The target, an EthD domain-containing protein from Dothideomycetes: MPFTIAAFVTRKPEISPADFEAAYESTHIPALKEAVGDAYPQTVARYYVRRAKSDPQGLTPLSFTGSEETFGYDLVSHLTFADEPAALEFQKKYAEAKESLAANVAGFAQLENFRVIAFKDAITN

The starting design, a 64-residue minibinder: SEEEKEKKLARVQKKLHKKQEKVRAKLRKLRAEGGKEGKKEIVKLALKLFALITALMAFYLRLR

A model of the two together, with the target as the first chain:
Amino acid sequence: MPFTIAAFVTRKPEISPADFEAAYESTHIPALKEAVGDAYPQTVARYYVRRAKSDPQGLTPLSFTGSEETFGYDLVSHLTFADEPAALEFQKKYAEAKESLAANVAGFAQLENFRVIAFKDAITN
Amino acid sequence: SEEEKEKKLARVQKKLHKKQEKVRAKLRKLRAEGGKEGKKEIVKLALKLFALITALMAFYLRLR
């Protein structure tokens, strides 16, 4: 049975959304791949918040609900594993490298807002 | 039994979530006080937060 987790990440306010995406893609993702090697998930999908075209600074999220203060994440990343043993192996490798991974991510993310949750399998029609 | 496993998980989750919230509170306080000499402390607290999250995930995965 597949096992899926999602990570919710908030950029540091002094880092633009574009620079946050660039840092996550060019530094965090490669560091994660190196740290966990063959334990890397089957998929690691990154969903970056779309920005309103009406904001020339590109800071306003394109939100269909509430004000921009009510949505506090810049990225939702879905990690899908083949099964729970695969997720456990990933967790073990991640834990061995947590010092370097945390130090890197702390450079561009507000880690006090970092959340991780497990999902059931998606139900689609 | 599955009931005993679920009760144990709930107890460990509550304990580890409480520890995580203490670390998050410290991180918020350091961020609110500005970036004077707090960068090394922020990284140290981020590491502690990651350790608490991974410990709970490992506990769940091993229990199953």

The binder brings two helices to the site. Helix 1 lines up arginines against the target's charged E112 and R115. Helix 2 runs from the target's L111, F114 and Y94, past Q91, to a patch around F3, E84 and L88. Below, residues numbered 21 to 64 are always the binder's, and all others are the target's.

All structures and outcomes here are computed, not measured, so real binding may differ. Each mutant is compared with the reference, the best design so far, which begins as the starting design.

Problem: Would the R28->V/L47->W mutant be a stronger or a weaker candidate for binding?

Solution: Neither; it is predicted to be equivalent. On helix 1, V28 still touches E112 and no longer puts a positive charge near R115. On helix 2, W47 lies against K98 and E99 just as leucine does, so the larger ring finds no new partners.

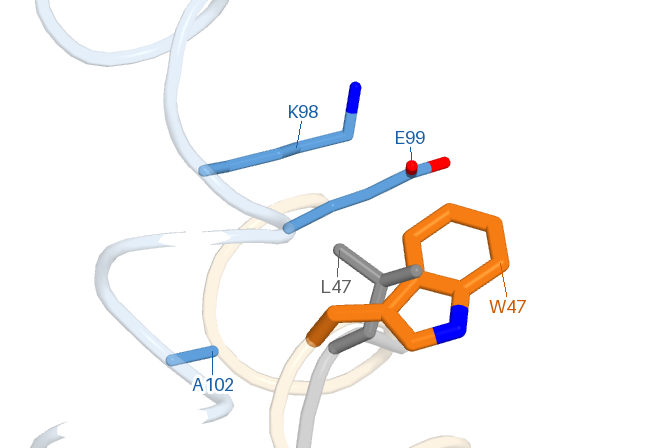
L47->W beside target K98, E99 and A102, with the old side chain gray, the new one orange and the target's residues blue. Dashes in these pictures mark polar contacts in a single prediction; the text counts only contacts that most of the models share.

Problem: Does A46->M/F50->K compromise binding?

Solution: Yes, predicted binding suffers. M46 reaches beyond L111 to A106 and Q110. K50 hydrogen-bonds to Y94 but gives up the ring's packing against Y94 and A102. Burying a charge among largely nonpolar neighbors may be costly, though either swap could be responsible.

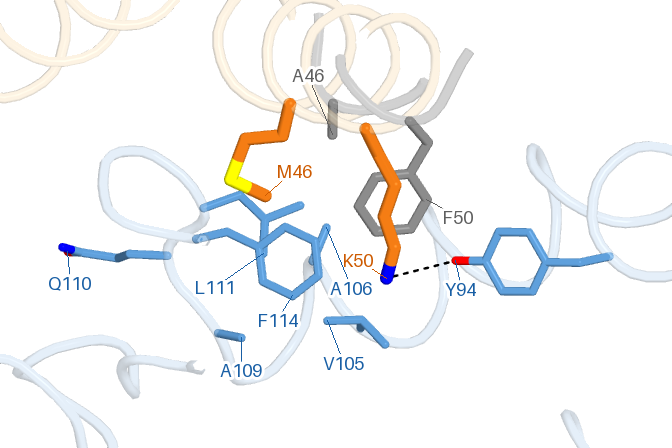
A46->M and F50->K among target Y94, A106, Q110, L111 and F114.

Problem: Following R31->F/L49->F, how does the binder compare with the reference?

Solution: It is expected to bind worse. F31 touches K12 and E112 but cannot form arginine's salt bridge to E112. F49 settles against L111 and F114, while A46 loses L111 and I53 loses V116. The added aromatic packing apparently fails to repay these losses.

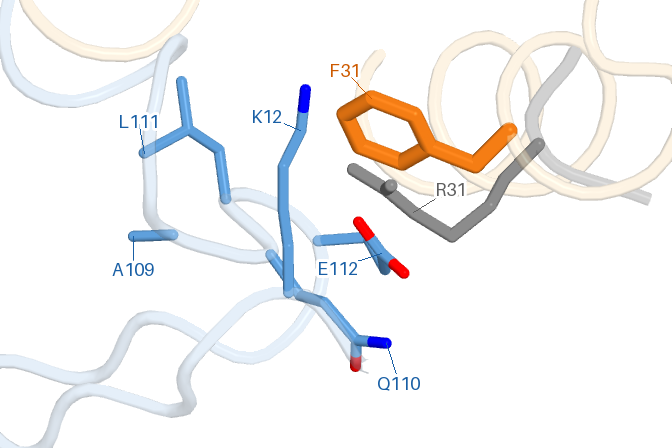
R31->F near target K12, Q110 and E112.

Problem: Would R31->L/F50->V make a stronger or a weaker candidate?

Solution: Weaker, by prediction. L31 touches E112 without a salt bridge. The short V50 keeps A102 but no longer reaches Y94, L111 or F114, so both helices give something up.

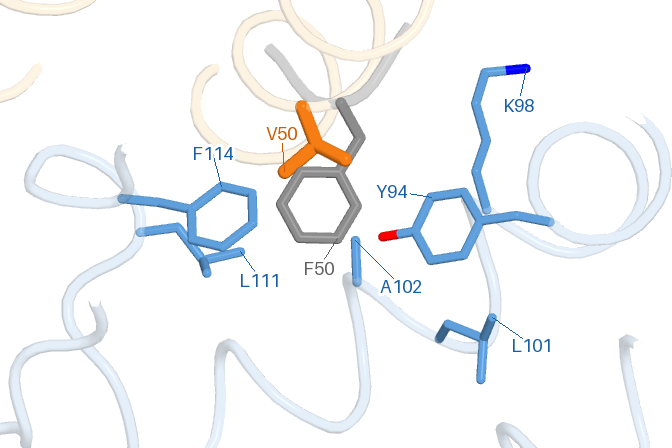
F50->V among target Y94, A102, L111 and F114.

Problem: Does Y60->V/L61->Y compromise binding?

Solution: Yes, modelled binding falls sharply. Near the end of helix 2, V60 loses tyrosine's contact with F3 and its hydrogen bond to E84. Y61 keeps F3, A87 and L88 but drops E84. Nearby M57, A58 and R62 also lose contacts, suggesting that this whole end sits less snugly.

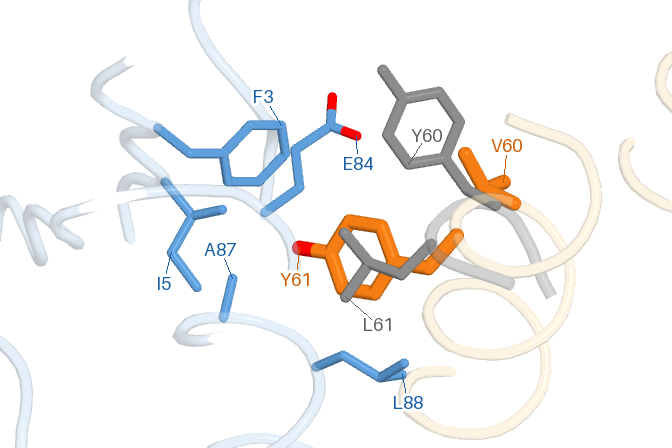
Y60->V and L61->Y beside target F3, E84, A87 and L88.

Problem: After A46->S/Y60->K, how does binding compare with the reference?

Solution: It is predicted to be worse. S46 still meets L111, but K60 finds no lasting partner in place of F3 and E84. Losing the tyrosine is the likelier cause, although the swaps are not tested separately.

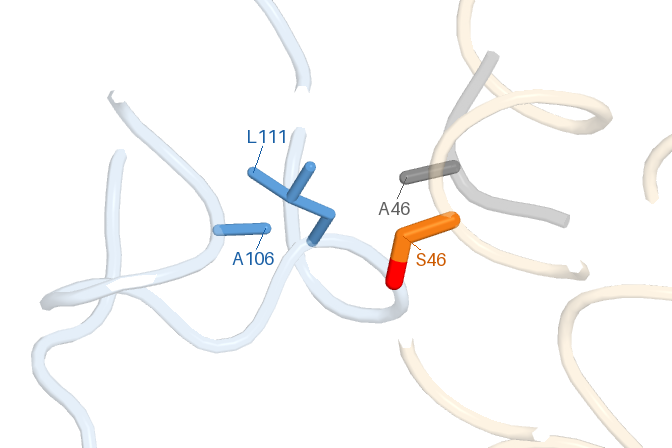
A46->S beside target A106 and L111.

Problem: Would F50->Y/M57->F be a stronger or a weaker candidate?

Solution: Weaker, the prediction says. Y50 retains phenylalanine's partners, and F57 adds F3 and Q91 to the I5 contact. Between them, however, T54 loses its backbone hydrogen bond with Q91 and its contact with Y94. The extra bulk may disturb the fit of helix 2.

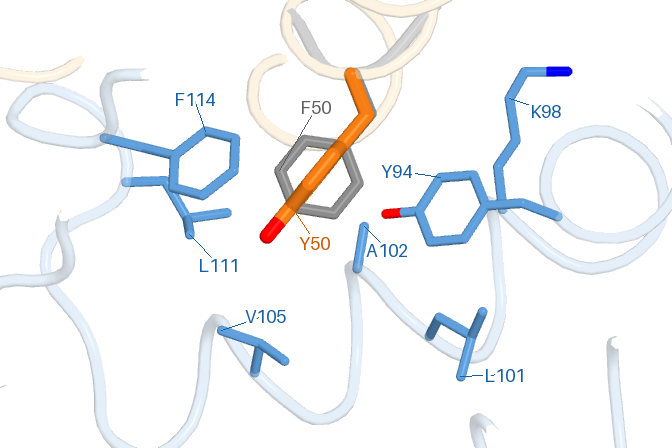
F50->Y among target Y94, A102, L111 and F114.

Problem: Does R28->H/L61->K compromise binding?

Solution: Yes, the predicted loss is large. The binder cannot be placed reliably, so its new contacts are unknown. In the reference, R28 touches E112 and L61 nestles among F3, E84, A87 and L88, a mostly hydrophobic patch that plausibly suits lysine poorly.

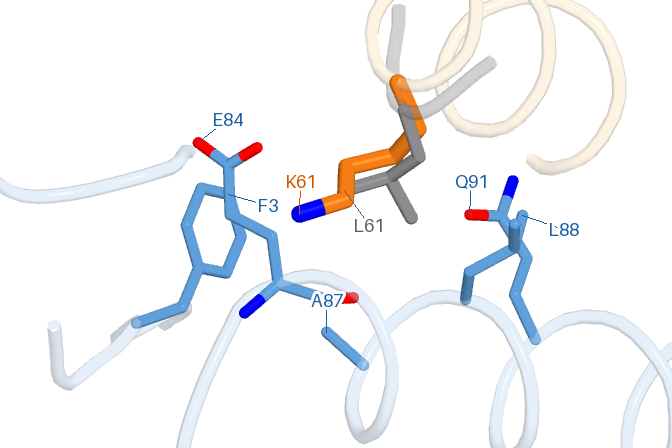
L61->K with target F3, E84, A87 and L88.

Problem: Following F50->T/T54->S, how does the binder compare with the reference?

Solution: It is expected to bind comparably. T50 retains only A102, while S54 hydrogen-bonds to Q91. Elsewhere, R28 gains hydrogen bonds to N113 and the E112 backbone. These may offset the lost packing, and a large side chain at 50 is evidently not always needed.

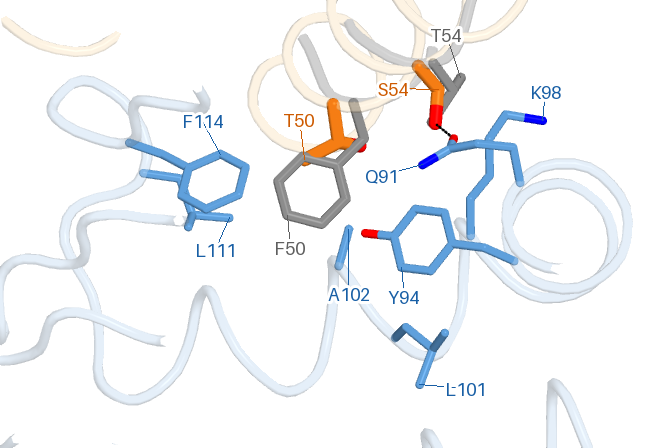
F50->T and T54->S near target Q91, Y94, A102 and F114.

Problem: Would R31->Q/T54->Y make a stronger or a weaker candidate?

Solution: Weaker, as modelled. Q31 replaces the salt bridge to E112 with a hydrogen bond and leaves Q110. Y54 still rests against Q91 and Y94, but the backbone hydrogen bond with Q91 is gone. Either change could explain the drop.

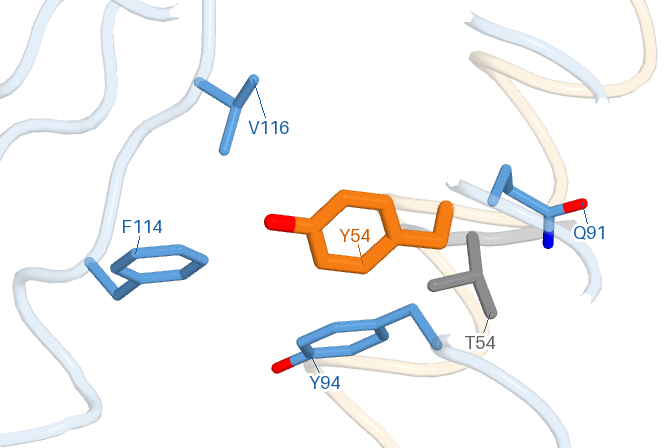
T54->Y beside target Q91, Y94, F114 and V116.

Problem: Does F50->N/A51->S compromise binding?

Solution: Yes, computed binding weakens. N50 hydrogen-bonds to Y94 and keeps A102 but loses L111 and F114, and S51 only grazes K98. Unlike in the T50 mutant, R28 gains no hydrogen bonds that might compensate.

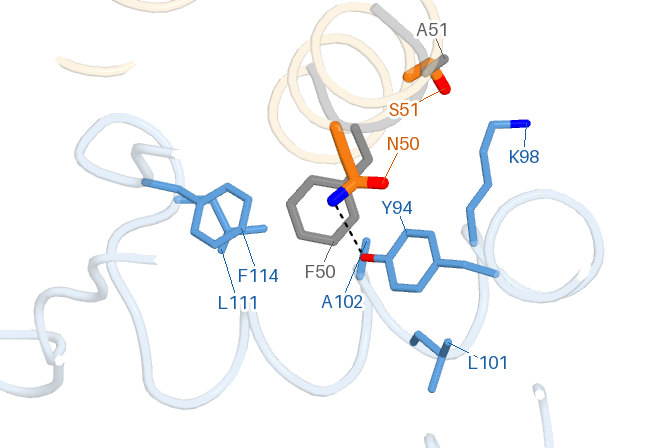
F50->N and A51->S near target Y94, K98, A102 and F114.

Problem: With L27->M/K40->A, how does the binder compare with the reference?

Solution: It is predicted to bind better, and it becomes the new reference. On helix 1, the longer, flexible M27 reaches L111 as well as E112. E21 gains a salt bridge to R115, and R28 hydrogen-bonds to N113 and the E112 backbone. Position 40 has no stable target contact before or after, though an indirect contribution remains possible.

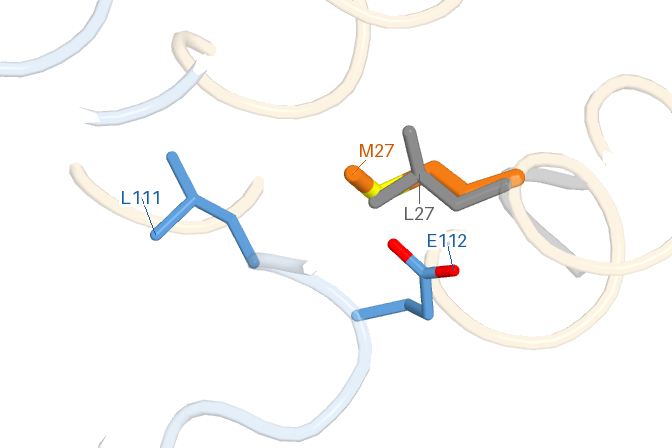
L27->M beside target L111 and E112.

Problem: Would R28->K/A58->T be a stronger or a weaker candidate?

Solution: Neither; the prediction is about level, and the reference stays. K28 touches E112 without arginine's hydrogen bonds, and T58 merely brushes L88 and Q91. Easing the repulsion from R115 may balance the lost bonds.

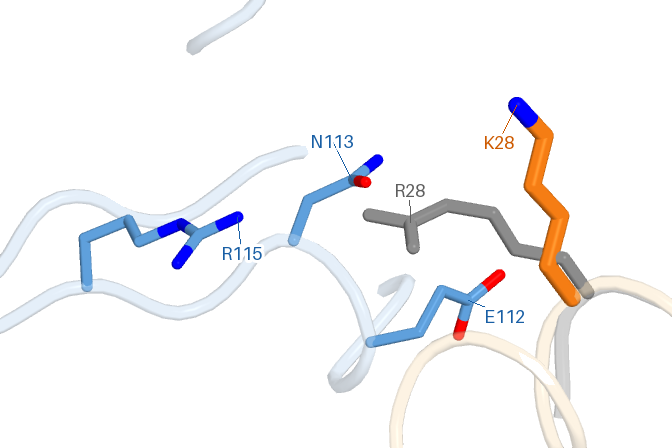
R28->K near target E112, N113 and R115.

Problem: Does R28->G/A58->K compromise binding?

Solution: Yes, it is expected to weaken. G28 loses the hydrogen bonds and nearly all contact with E112, while K58 stays at the fringe of the interface. Glycine also tends to destabilize helices, which may add to the cost here.

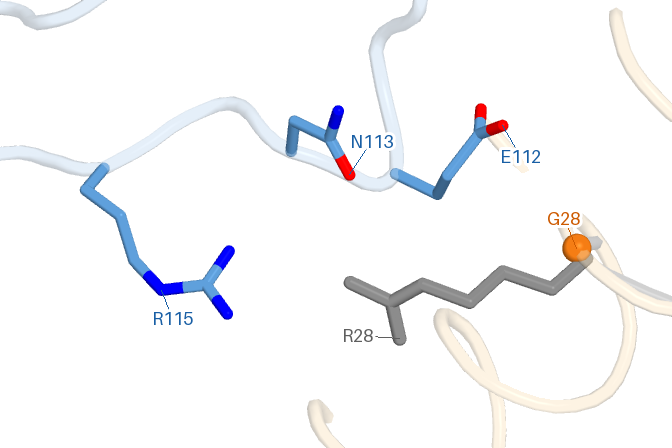
R28->G near target E112, N113 and R115.

Problem: After R24->M/F50->Y, how does binding compare with the reference?

Solution: It is modelled as worse. M24 cannot make arginine's hydrogen bonds to the backbone of E112 and F114, and the E21 salt bridge to R115 disappears too. Y50 keeps the same neighbors, which points toward position 24, though both mutants carrying Y50 fall short.

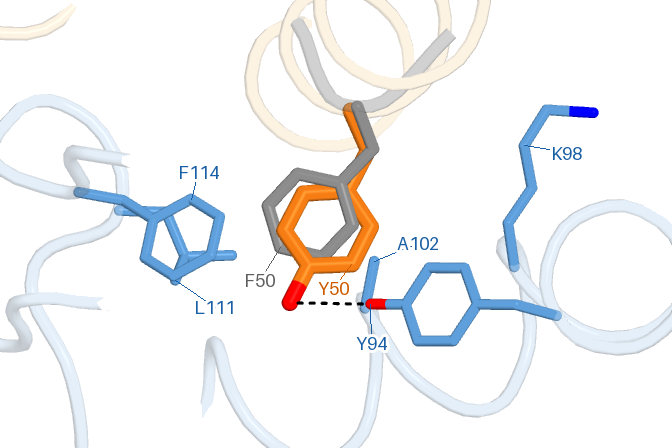
F50->Y among target Y94, K98, A102, L111 and F114.

Problem: Would M27->I/A58->G make a stronger or a weaker candidate?

Solution: Neither; predicted binding is similar, and the swaps are not kept. I27 holds E112 but loses L111, and G58 only skims the target. The M27 contact with L111 therefore seems unlikely to be the whole explanation for the earlier gain.

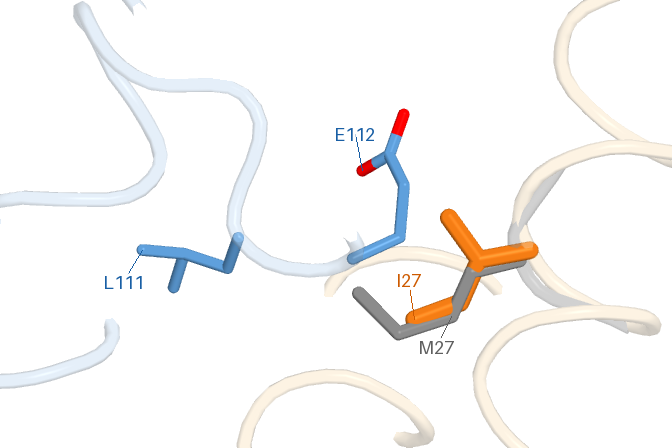
M27->I beside target L111 and E112.

Problem: Does R24->V/R31->L compromise binding?

Solution: Yes, and severely, by prediction. V24 loses the hydrogen bonds to the target's backbone, and L31 loses the E112 salt bridge. The bonds from E21 to R115 and from R28 to E112 also go. Nonpolar side chains apparently cannot replace this polar network.

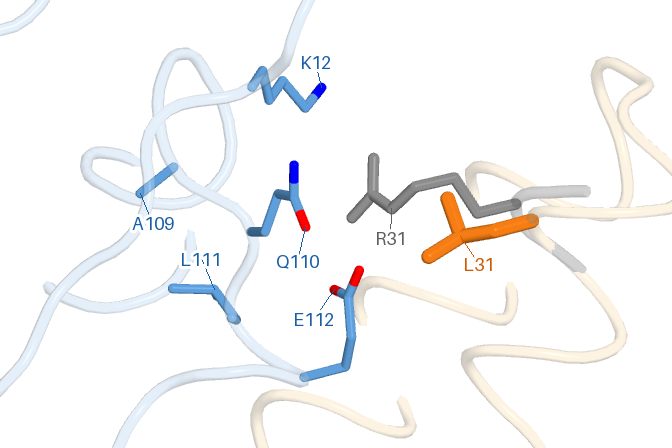
R31->L near target K12, Q110 and E112.

Problem: Following M27->H/L61->K, how does the binder compare with the reference?

Solution: It is expected to bind far worse, and there is no trustworthy bound structure to read contacts from. Both mutants containing K61 behave this way, which implicates the charge at the hydrophobic patch without clearing H27.

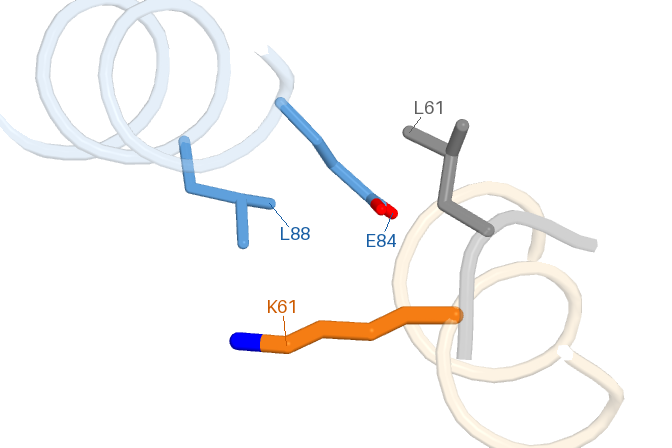
L61->K near target E84 and L88, with the old binder laid onto the new pose.

Problem: Does L47->V/F50->L compromise binding?

Solution: It doesn't; predicted binding strengthens, and both swaps are kept. V47 still meets K98 and E99, and L50 holds Y94, A102 and F114 while releasing L111. Y60 loses its hydrogen bond to E84. The contacts don't explain the gain, though smaller hydrophobic side chains may let helix 2 sit more comfortably.

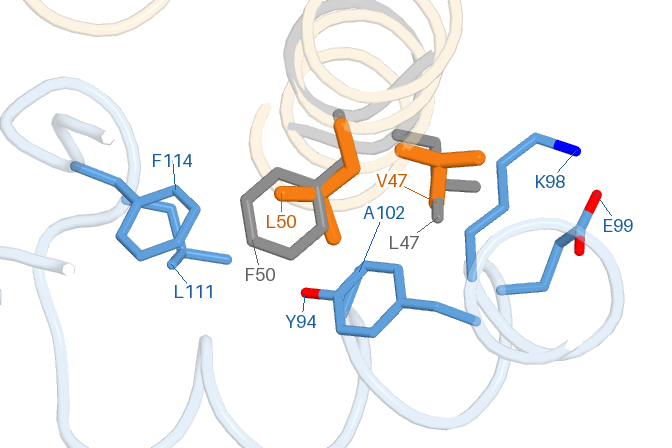
L47->V and F50->L among target Y94, K98, E99, A102 and F114.

The best design overall carries L27->M/K40->A/L47->V/F50->L and is predicted to bind far better than the start, with a confidently modelled interface: SEEEKEKKLARVQKKLHKKQEKVRAKMRKLRAEGGKEGKAEIVKLAVKLLALITALMAFYLRLR

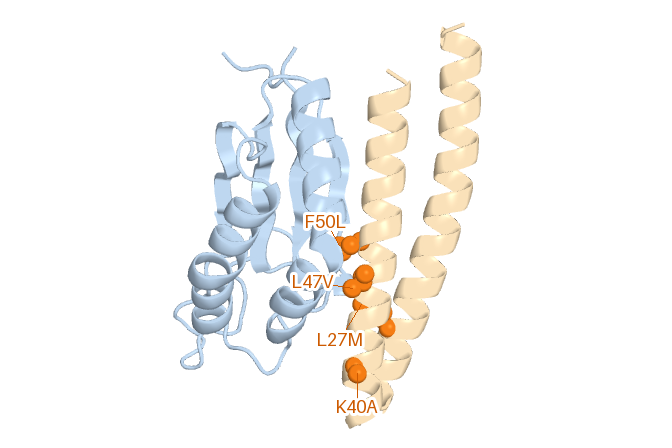
The final complex, with the target pale blue, the binder pale orange and the side chains that differ from the start as orange spheres.

On helix 1, the predictions favor a polar grip around the target's E112: R24 bonding to the backbone, R31 forming a salt bridge, and E21 pairing with R115. Position 27 accepts methionine or isoleucine. Position 28 is fairly forgiving, with valine and lysine mutants holding level, though the glycine mutant slips.

On helix 2, they favor mostly hydrophobic packing of moderate size: V47 with L50 near Y94 and F114, a small hydroxyl-bearing residue at 54 beside Q91, M57 against I5, and Y60 and L61 on the F3 patch.

Because the swaps come in pairs, single-position lessons remain inferences. Still, the predictions argue against extra aromatic bulk in the middle of helix 2, and most strongly against lysine at 61, replacing Y60 and L61 together, or trading both R24 and R31 for nonpolar residues.